Tuning a minibinder against bacterial methylated-DNA--[protein]-cysteine S-methyltransferase

Target sequence: MTSFTEKVIDIIQNIPEGKVMTYGQIARLAGNHRAARQVARILHSMSKKYGLPWHRVINAKGQIAIADEGAYQEQVMNLQMEGVEVGVNGSVDLDKYQAGS

Starting binder, 75 residues: QPESKEAREEFKAHLRKLAKVPERDQLRAARDAIREAKTPQAREWLRQLRLLFKSGNPGVIERLKNGKQGYYPYQ

Predicted complex (target, then binder):
């Protein structure tokens, strides 16, 4: 397993309940600020294996980035059940809910 | 927010009940849960849950009950 991939998995596994991170934020923390798309690929390939809380990962605009309607709604519900406010357009206030820096 | 906590606990109680229902009956049971819901927010979450059943998201009750997610759909 690569150092970057291992770091990404660890960072995502440790996002606190009720908080979110952005794809770009995770990429930067894992050592490659230009690799936000690689974070999404890791989520796609590794989420099931490692039980990753991908509902806590959103885009840099503070929006849920998933186009699939079912997965979108499941992400909204999981965030709301953790006490995160989610707007009608899938918006999350990053000032309030973003973990780390 | 106290009402937010109440709604989350009510919804979790409905999830636990629905998880015991055979899959073939879960849509009907979710409809009944919507009518029984005491808080507006839990009722809305139950409506959203029912839509997830109809859109082909198997296992969603068990995932939500356990704080887990389905397959990450990004491609």
């Amino acid at each position: 397993m690569t150092s970057f991939t291992e770091k990404v998995i660890d960072i995502i596994q440790n996002i606190p309940e009720g908080k979110v991170m952005t794809y770009g934020q995770i990429a930067r923390l894992a050592g490659n600020h230009r690799a936000a798309r690689q974070v999404a690929r890791i989520l796609h390939s590794m989420s099931k294996k490692y039980g990753l809380p991908w509902h806590r990962v959103i885009n840099a605009k503070g929006q849920i980035a998933i186009a699939d309607e079912g997965a979108y709604q499941e992400q909204v519900m999981n965030l709301q059940m953790e006490g995160v406010e989610v707007g009608v357009n899938g918006s999350v206030d990053l000032d309030k809910y973003q973990a780390g820096s | 927010q106290p009402e937010s906590k109440e709604a989350r606990e009510e919804f979790k109680a409905h999830l636990r009940k629905l998880a015991k229902v055979p899959e073939r009956d879960q849509l009907r049971a979710a409809r009944d849960a919507i009518r029984e819901a005491k808080t507006p927010q839990a009722r809305e979450w139950l409506r959203q849950l029912r839509l997830l059943f109809k859109s082909g998201n198997p296992g969603v009750i068990e995932r939500l009950k356990n704080g887990k997610q389905g397959y990450y759909p990004y491609q």

The site on this DNA repair methyltransferase has two parts. A target helix presents Glu74, Met77, Gln80 and Met81 to the binder's first, third and fourth helices. Nearby, target Tyr23, Leu43, His44 and Trp54 receive Tyr72 from the binder's C-terminal tail. All structures and binding changes here are computed, and would take experiments to confirm.

Every swap is in the binder. Each mutant is built from and compared with the best design so far, the incumbent, and its swaps are kept only if it takes over.

The first mutant changes leucine 52 to serine and arginine 63 to valine, and computed binding goes down sharply. Leu52, in helix 3, rests against target Gly70, while Arg63, in helix 4, forms a salt bridge with target Glu74. The swaps remove nonpolar surface and a complementary charge, but the mutant cannot be placed reliably, so its contacts are unknown.

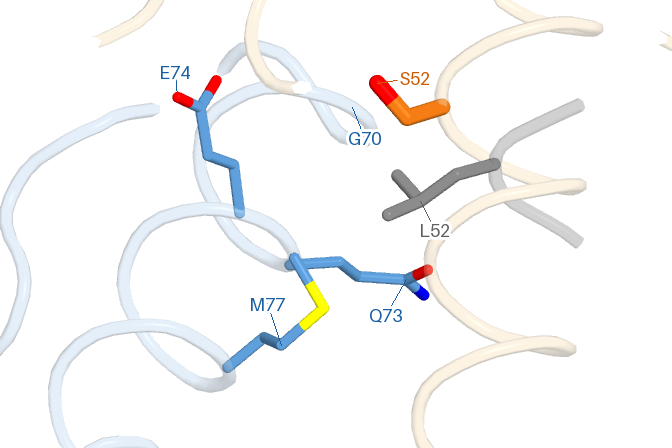
Leucine 52 to serine near target Gly70 and Met77, with the old side chain gray, the new one orange and target residues blue. In every panel, a dashed line is a polar contact in that particular model; the discussion ignores those that don't recur across predictions.

With glutamine 48 to phenylalanine, in helix 3, computed binding goes down. The ring keeps the glutamine's contact with target Met77 and adds Gln73 and Glu74, but binder Leu52 and Val60 lose their hold on target Gly70 and Glu74. The extra bulk may crowd out its neighbours.

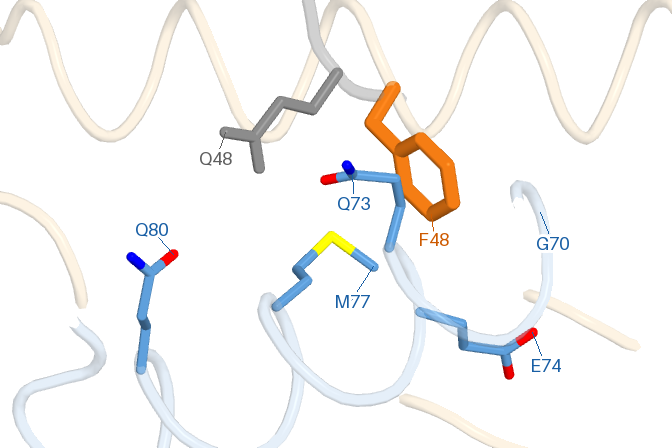
Glutamine 48 to phenylalanine, with target Gln73, Glu74 and Met77.

Arginine 63 to leucine, on its own, sends computed binding far down. Again there is no trustworthy model of the complex. Neither leucine nor valine can pair with the carboxylate of target Glu74, which suggests that the salt bridge is an important anchor.

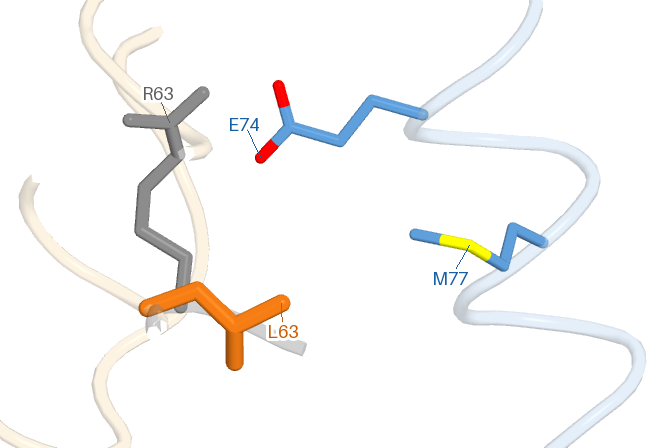
Arginine 63 to leucine beside target Glu74 and Met77.

Next come glutamate 3 to tyrosine and lysine 68 to arginine, and computed binding goes up. In the N-terminal loop, Glu3 has no stable partner, whereas Tyr3 hydrogen-bonds to target Gln80 and lies along Gly83, Val84 and Glu85. In the tail, Lys68 only grazes the target, while Arg68 donates a hydrogen bond to the backbone of target Gly51. Either could supply the gain, and both enter the new incumbent.

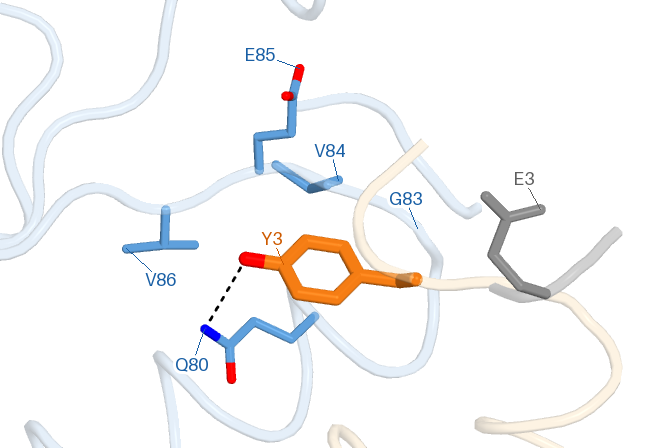
Glutamate 3 to tyrosine near target Gln80 and Glu85, with the old binder overlaid on the new pose.

Changing valine 60 to tyrosine in helix 4 brings computed binding down. Valine sits against target Glu74, but the larger ring meets Gly70 instead. The binder's tail also rearranges, gaining a hydrogen bond to target Lys48 and losing those to Trp54 and His55. Tyrosine seems too big for the valine's niche.

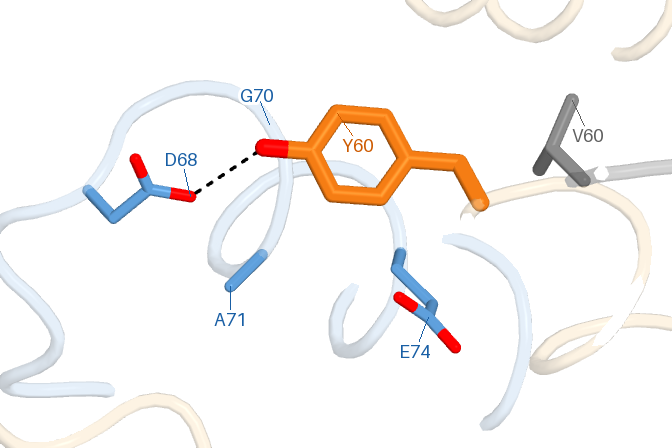
Valine 60 to tyrosine, with target Gly70, Ala71 and Glu74.

After leucine 49 to lysine, in helix 3, computed binding goes down a long way. Both side chains merely brush target Met77, yet binder Gln48 and Leu64 lose that methionine and Val60 loses target Glu74. A charge is probably unwelcome beside this nonpolar cluster, and a new salt bridge from binder Lys12 to target Glu17 does not compensate.

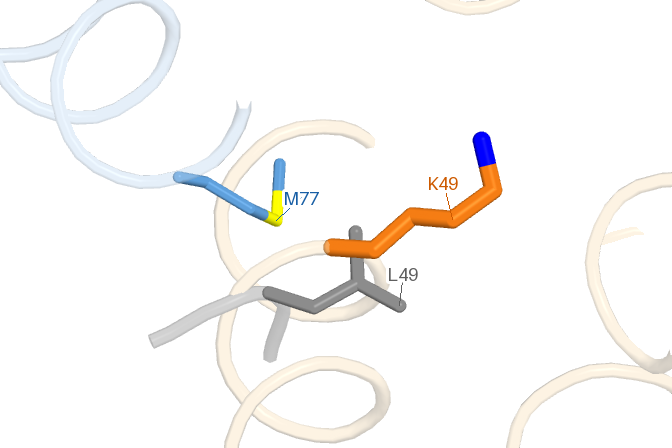
Leucine 49 to lysine next to target Met77.

Pairing leucine 64 to asparagine with arginine 68 to valine takes computed binding steeply down. Leu64, in helix 4, covers target Met77, while the polar asparagine finds no lasting contact. Val68 still touches target Gly51, but its side chain cannot hydrogen-bond. The whole binder shifts, and the blame cannot be divided between the swaps.

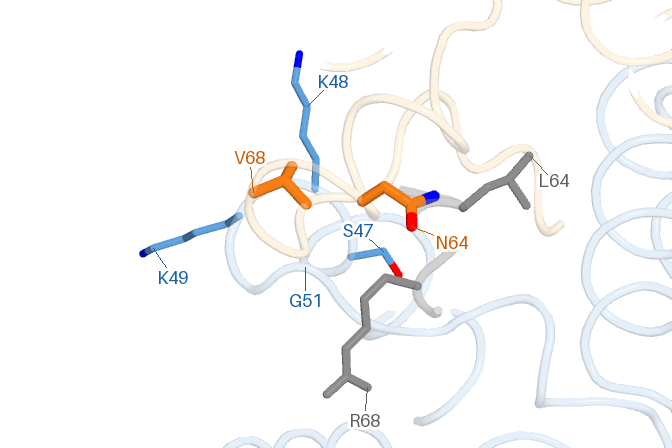
Arginine 68 to valine and leucine 64 to asparagine, with target Lys48 and Gly51 and the old binder overlaid on the new pose.

For tyrosine 3 to glutamine plus glutamine 69 to lysine, computed binding goes down heavily. Gln3 still touches target Gln80 but lacks the tyrosine's hydrogen bond and broad coverage. In the tail, Gln69 lies against target Trp54 and His55 and bonds to the His55 backbone, whereas Lys69 hardly reaches target Gly51. Both ends of the binder give up contacts at once.

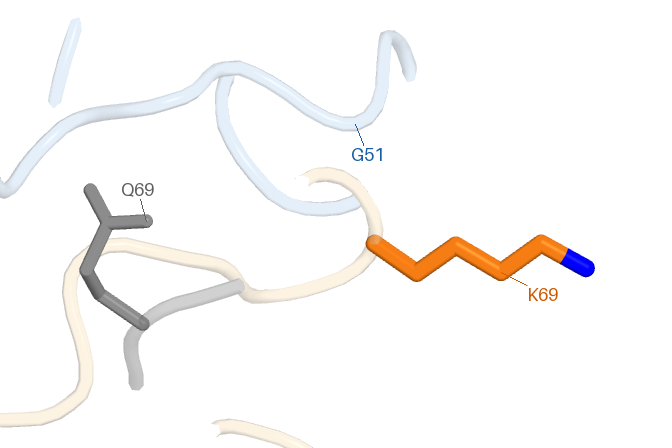
Glutamine 69 to lysine near target Gly51, with the old binder overlaid on the new pose.

With glutamine 1 to methionine and glycine 67 to proline, computed binding goes up, and this mutant becomes the incumbent. Position 1, previously unengaged, bonds to target Glu85 through its backbone. Pro67 nestles against target His55 and Asn78, which glycine only skims, and binder Arg68 gains a hydrogen bond to target Gln13. Proline may also stiffen the start of the tail, though neither swap is tested alone.

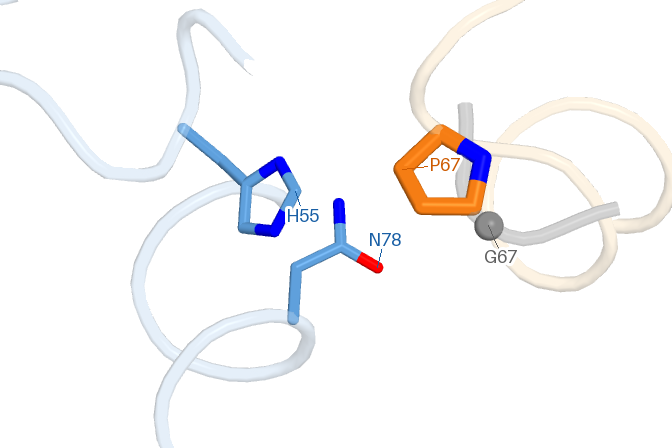
Glycine 67 to proline by target His55 and Asn78, with the old binder overlaid on the new pose.

Combining phenylalanine 11 to threonine with glutamine 69 to lysine moves computed binding up, so both carry forward. In helix 1, Thr11 keeps target Met81 but lets go of Met77. Binder Trp45 switches its hydrogen bond from target Gln80 to the Met77 backbone, and binder Gln48 bonds to target Gln73 and Gln80, perhaps because the smaller residue lets helix 3 settle. Lys69 has no stable contact, but Gln69 is already nearly detached in this background, leaving less to lose than before.

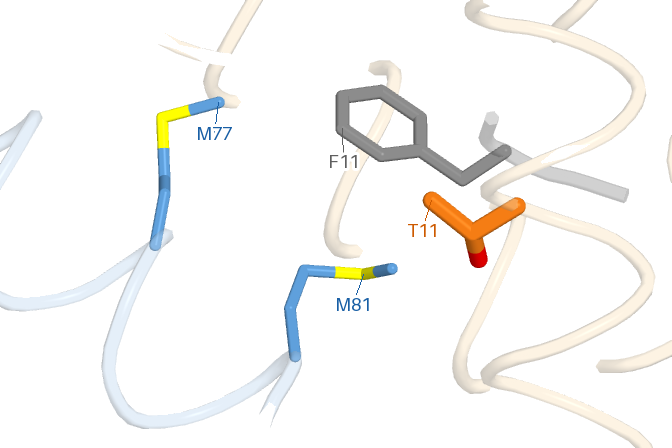
Phenylalanine 11 to threonine, with target Met77 and Met81.

Asparagine 57 to tryptophan together with tyrosine 72 to tryptophan drives computed binding far down. Loop position 57 offers little contact with either residue. Tyr72, however, hydrogen-bonds to target Tyr23 and fits among Leu43, His44 and Trp54. In the mutant the binder shifts, and Trp72 lies outside that pocket, just grazing target Glu74 and Asn78.

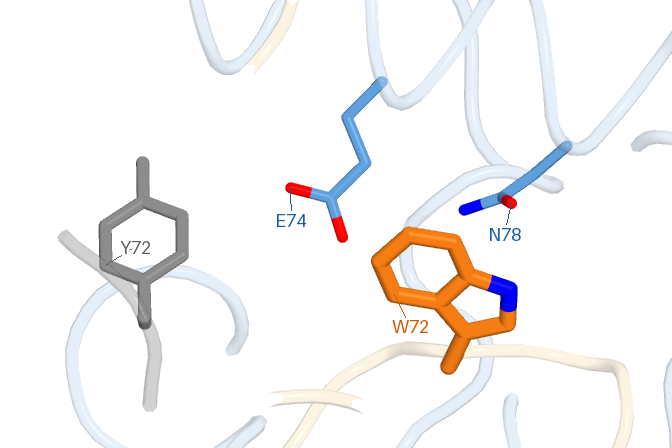
Tyrosine 72 to tryptophan, with target Glu74 and Asn78 and the old binder overlaid on the new pose.

When tryptophan 45 to leucine accompanies tyrosine 72 to tryptophan, computed binding again goes down sharply. Leu45 touches target Gln80 and Met81 but has no indole NH to offer the Met77 backbone. Trp72 stays by target His44 and Trp54 while losing Tyr23 and Leu43. Each swap costs a hydrogen bond, so both may contribute.

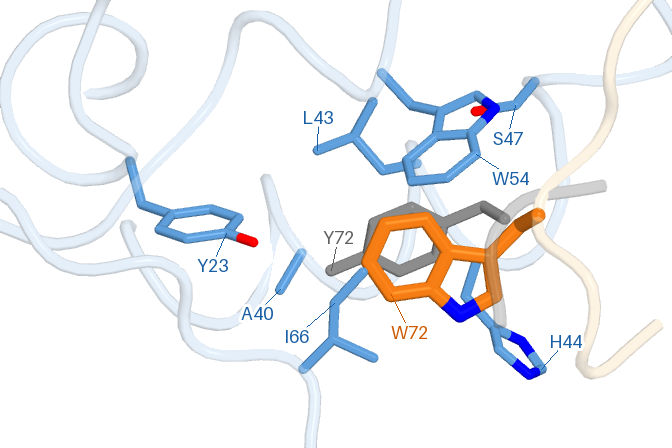
Tyrosine 72 to tryptophan among target Tyr23, Leu43, His44 and Trp54.

The mutant with asparagine 57 to tryptophan and tyrosine 71 to glycine sees computed binding go down greatly. Trp57 finds no steady partner, and glycine removes the ring that leans on target Lys48. Binder Gln48, Val60 and Arg68 also lose contacts, suggesting a disturbance that spreads beyond the swapped positions.

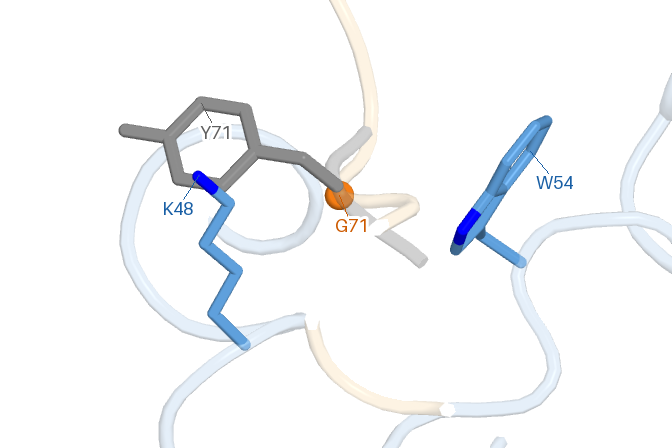
Tyrosine 71 to glycine near target Lys48 and Trp54.

Putting tyrosine 71 to glycine with tyrosine 72 to tryptophan leaves computed binding about level, and the incumbent stays. Gly71 trades contact with target Lys48 for a backbone hydrogen bond to Trp54. Trp72 loses the bond to target Tyr23 but lies against His44, Trp54 and Ile66. Glycine's flexibility may accommodate the larger ring, and the result casts suspicion on Trp57 and Leu45 in the preceding mutants.

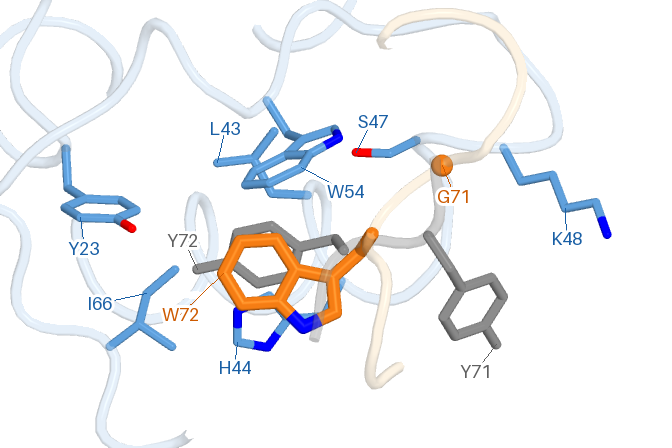
Tyrosine 72 to tryptophan and tyrosine 71 to glycine, with target His44, Lys48, Trp54 and Ile66.

With asparagine 57 to tryptophan and tyrosine 74 to histidine, computed binding goes far down. The incumbent's Tyr74 rests on target His44, but the mutant has no dependable placement to compare. Every mutant carrying Trp57 fares badly, so that loop may not tolerate a bulky aromatic, although the swap never appears alone.

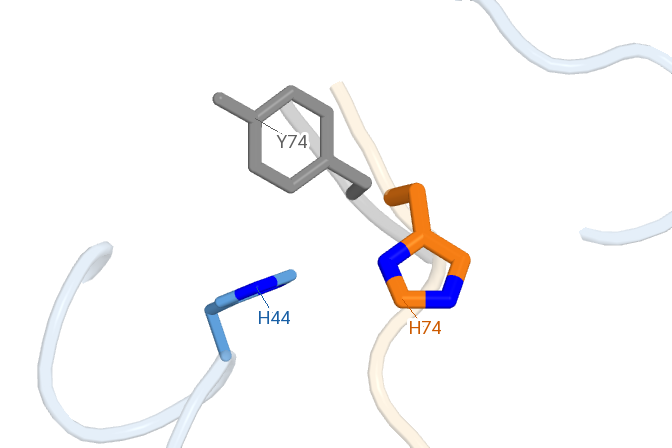
Tyrosine 74 to histidine beside target His44.

Phenylalanine 53 to leucine, in helix 3, makes computed binding go up and gives a new incumbent. Neither residue has a stable contact with the target. Binder Leu64 gains target Glu74, while binder Gln48 loses its hydrogen bonds, so the contacts do not explain the gain. A better fit within the binder is one possibility.

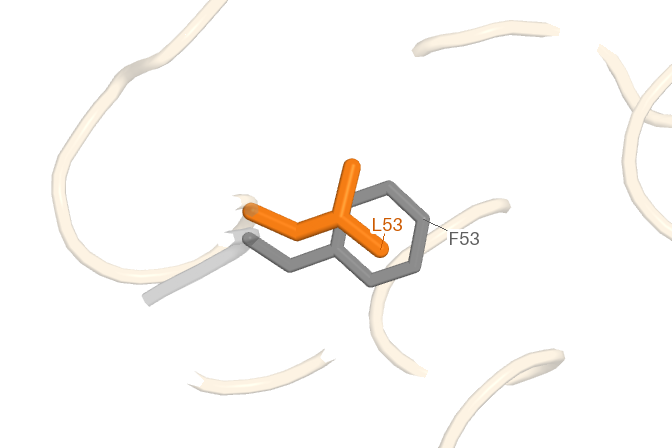
Phenylalanine 53 to leucine, with no target residue near enough to draw.

Swapping valine 60 to alanine and leucine 64 to tryptophan pushes computed binding steeply down. Both original residues press against target Glu74. Alanine scarcely reaches it, and tryptophan spreads over target Met77, Asn78 and Met81. Binder Pro67 loses target His55 and Asn78, possibly displaced by the indole.

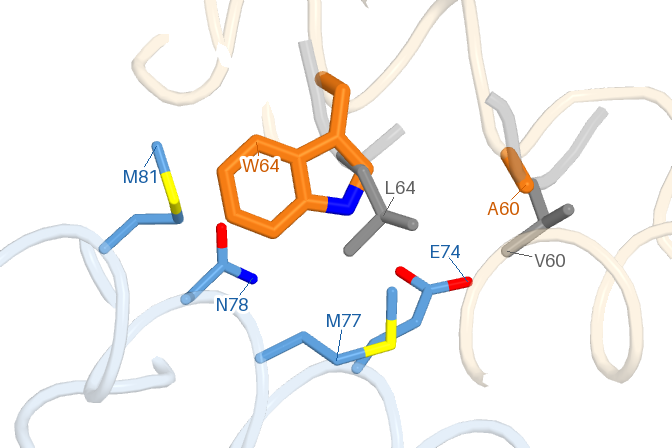
Leucine 64 to tryptophan and valine 60 to alanine, with target Glu74, Met77, Asn78 and Met81.

With proline 67 to leucine and tyrosine 74 to leucine, computed binding goes down by a wide margin. Leu67 keeps target Asn78 but loses His55, and neighbouring binder Arg68 loses its hydrogen bonds to target Gln13 and Gly51. Leu74 retains the backbone bond to target His44 but gives up Ala40. This fits a role for proline in positioning the tail, without isolating it.

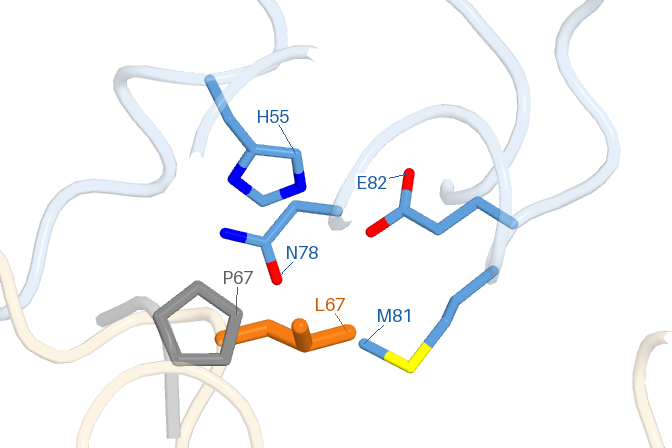
Proline 67 to leucine near target His55 and Asn78.

The best design overall is the incumbent established by phenylalanine 53 to leucine. It carries Met1, Tyr3, Thr11, Leu53, Pro67, Arg68 and Lys69. Its computed binding is far above that of the start, and its interface is predicted with confidence.

Final binder: MPYSKEAREETKAHLRKLAKVPERDQLRAARDAIREAKTPQAREWLRQLRLLLKSGNPGVIERLKNPRKGYYPYQ

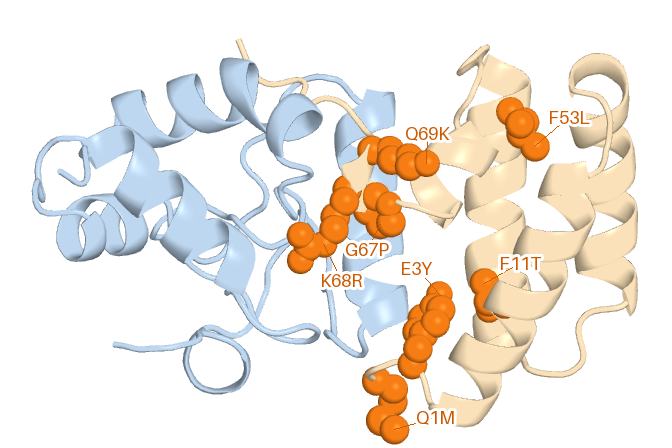
The final complex, with the target pale blue, the binder pale orange and side chains that differ from the start as orange spheres.

Against the target helix, the predictions favor nonpolar cover for Met77 and Met81 and a positive partner for Glu74. The binder supplies Arg63 for the salt bridge, medium-sized aliphatic side chains at 52, 60 and 64, and Trp45, which both covers the methionines and donates a hydrogen bond. Leucine is preferred to phenylalanine at binder position 53, and a small threonine suffices at 11.

They also favor engaging both ends of the binder. Tyr3 meets target Gln80, Pro67 sits against target His55 and Asn78, and Arg68 reaches target Gln13 and Gly51. The pocket by target His44 and Trp54 suits an aromatic at binder position 72, where tyrosine adds a bond to target Tyr23 and tryptophan breaks even only alongside binder Gly71.

In the binder, the predictions argue against removing the charge at 63, adding one at 49, or placing large aromatics at 48, 60 and probably 57 and 64. A bigger side chain can touch more of this target and still lower predicted binding, apparently because its neighbours lose their own contacts.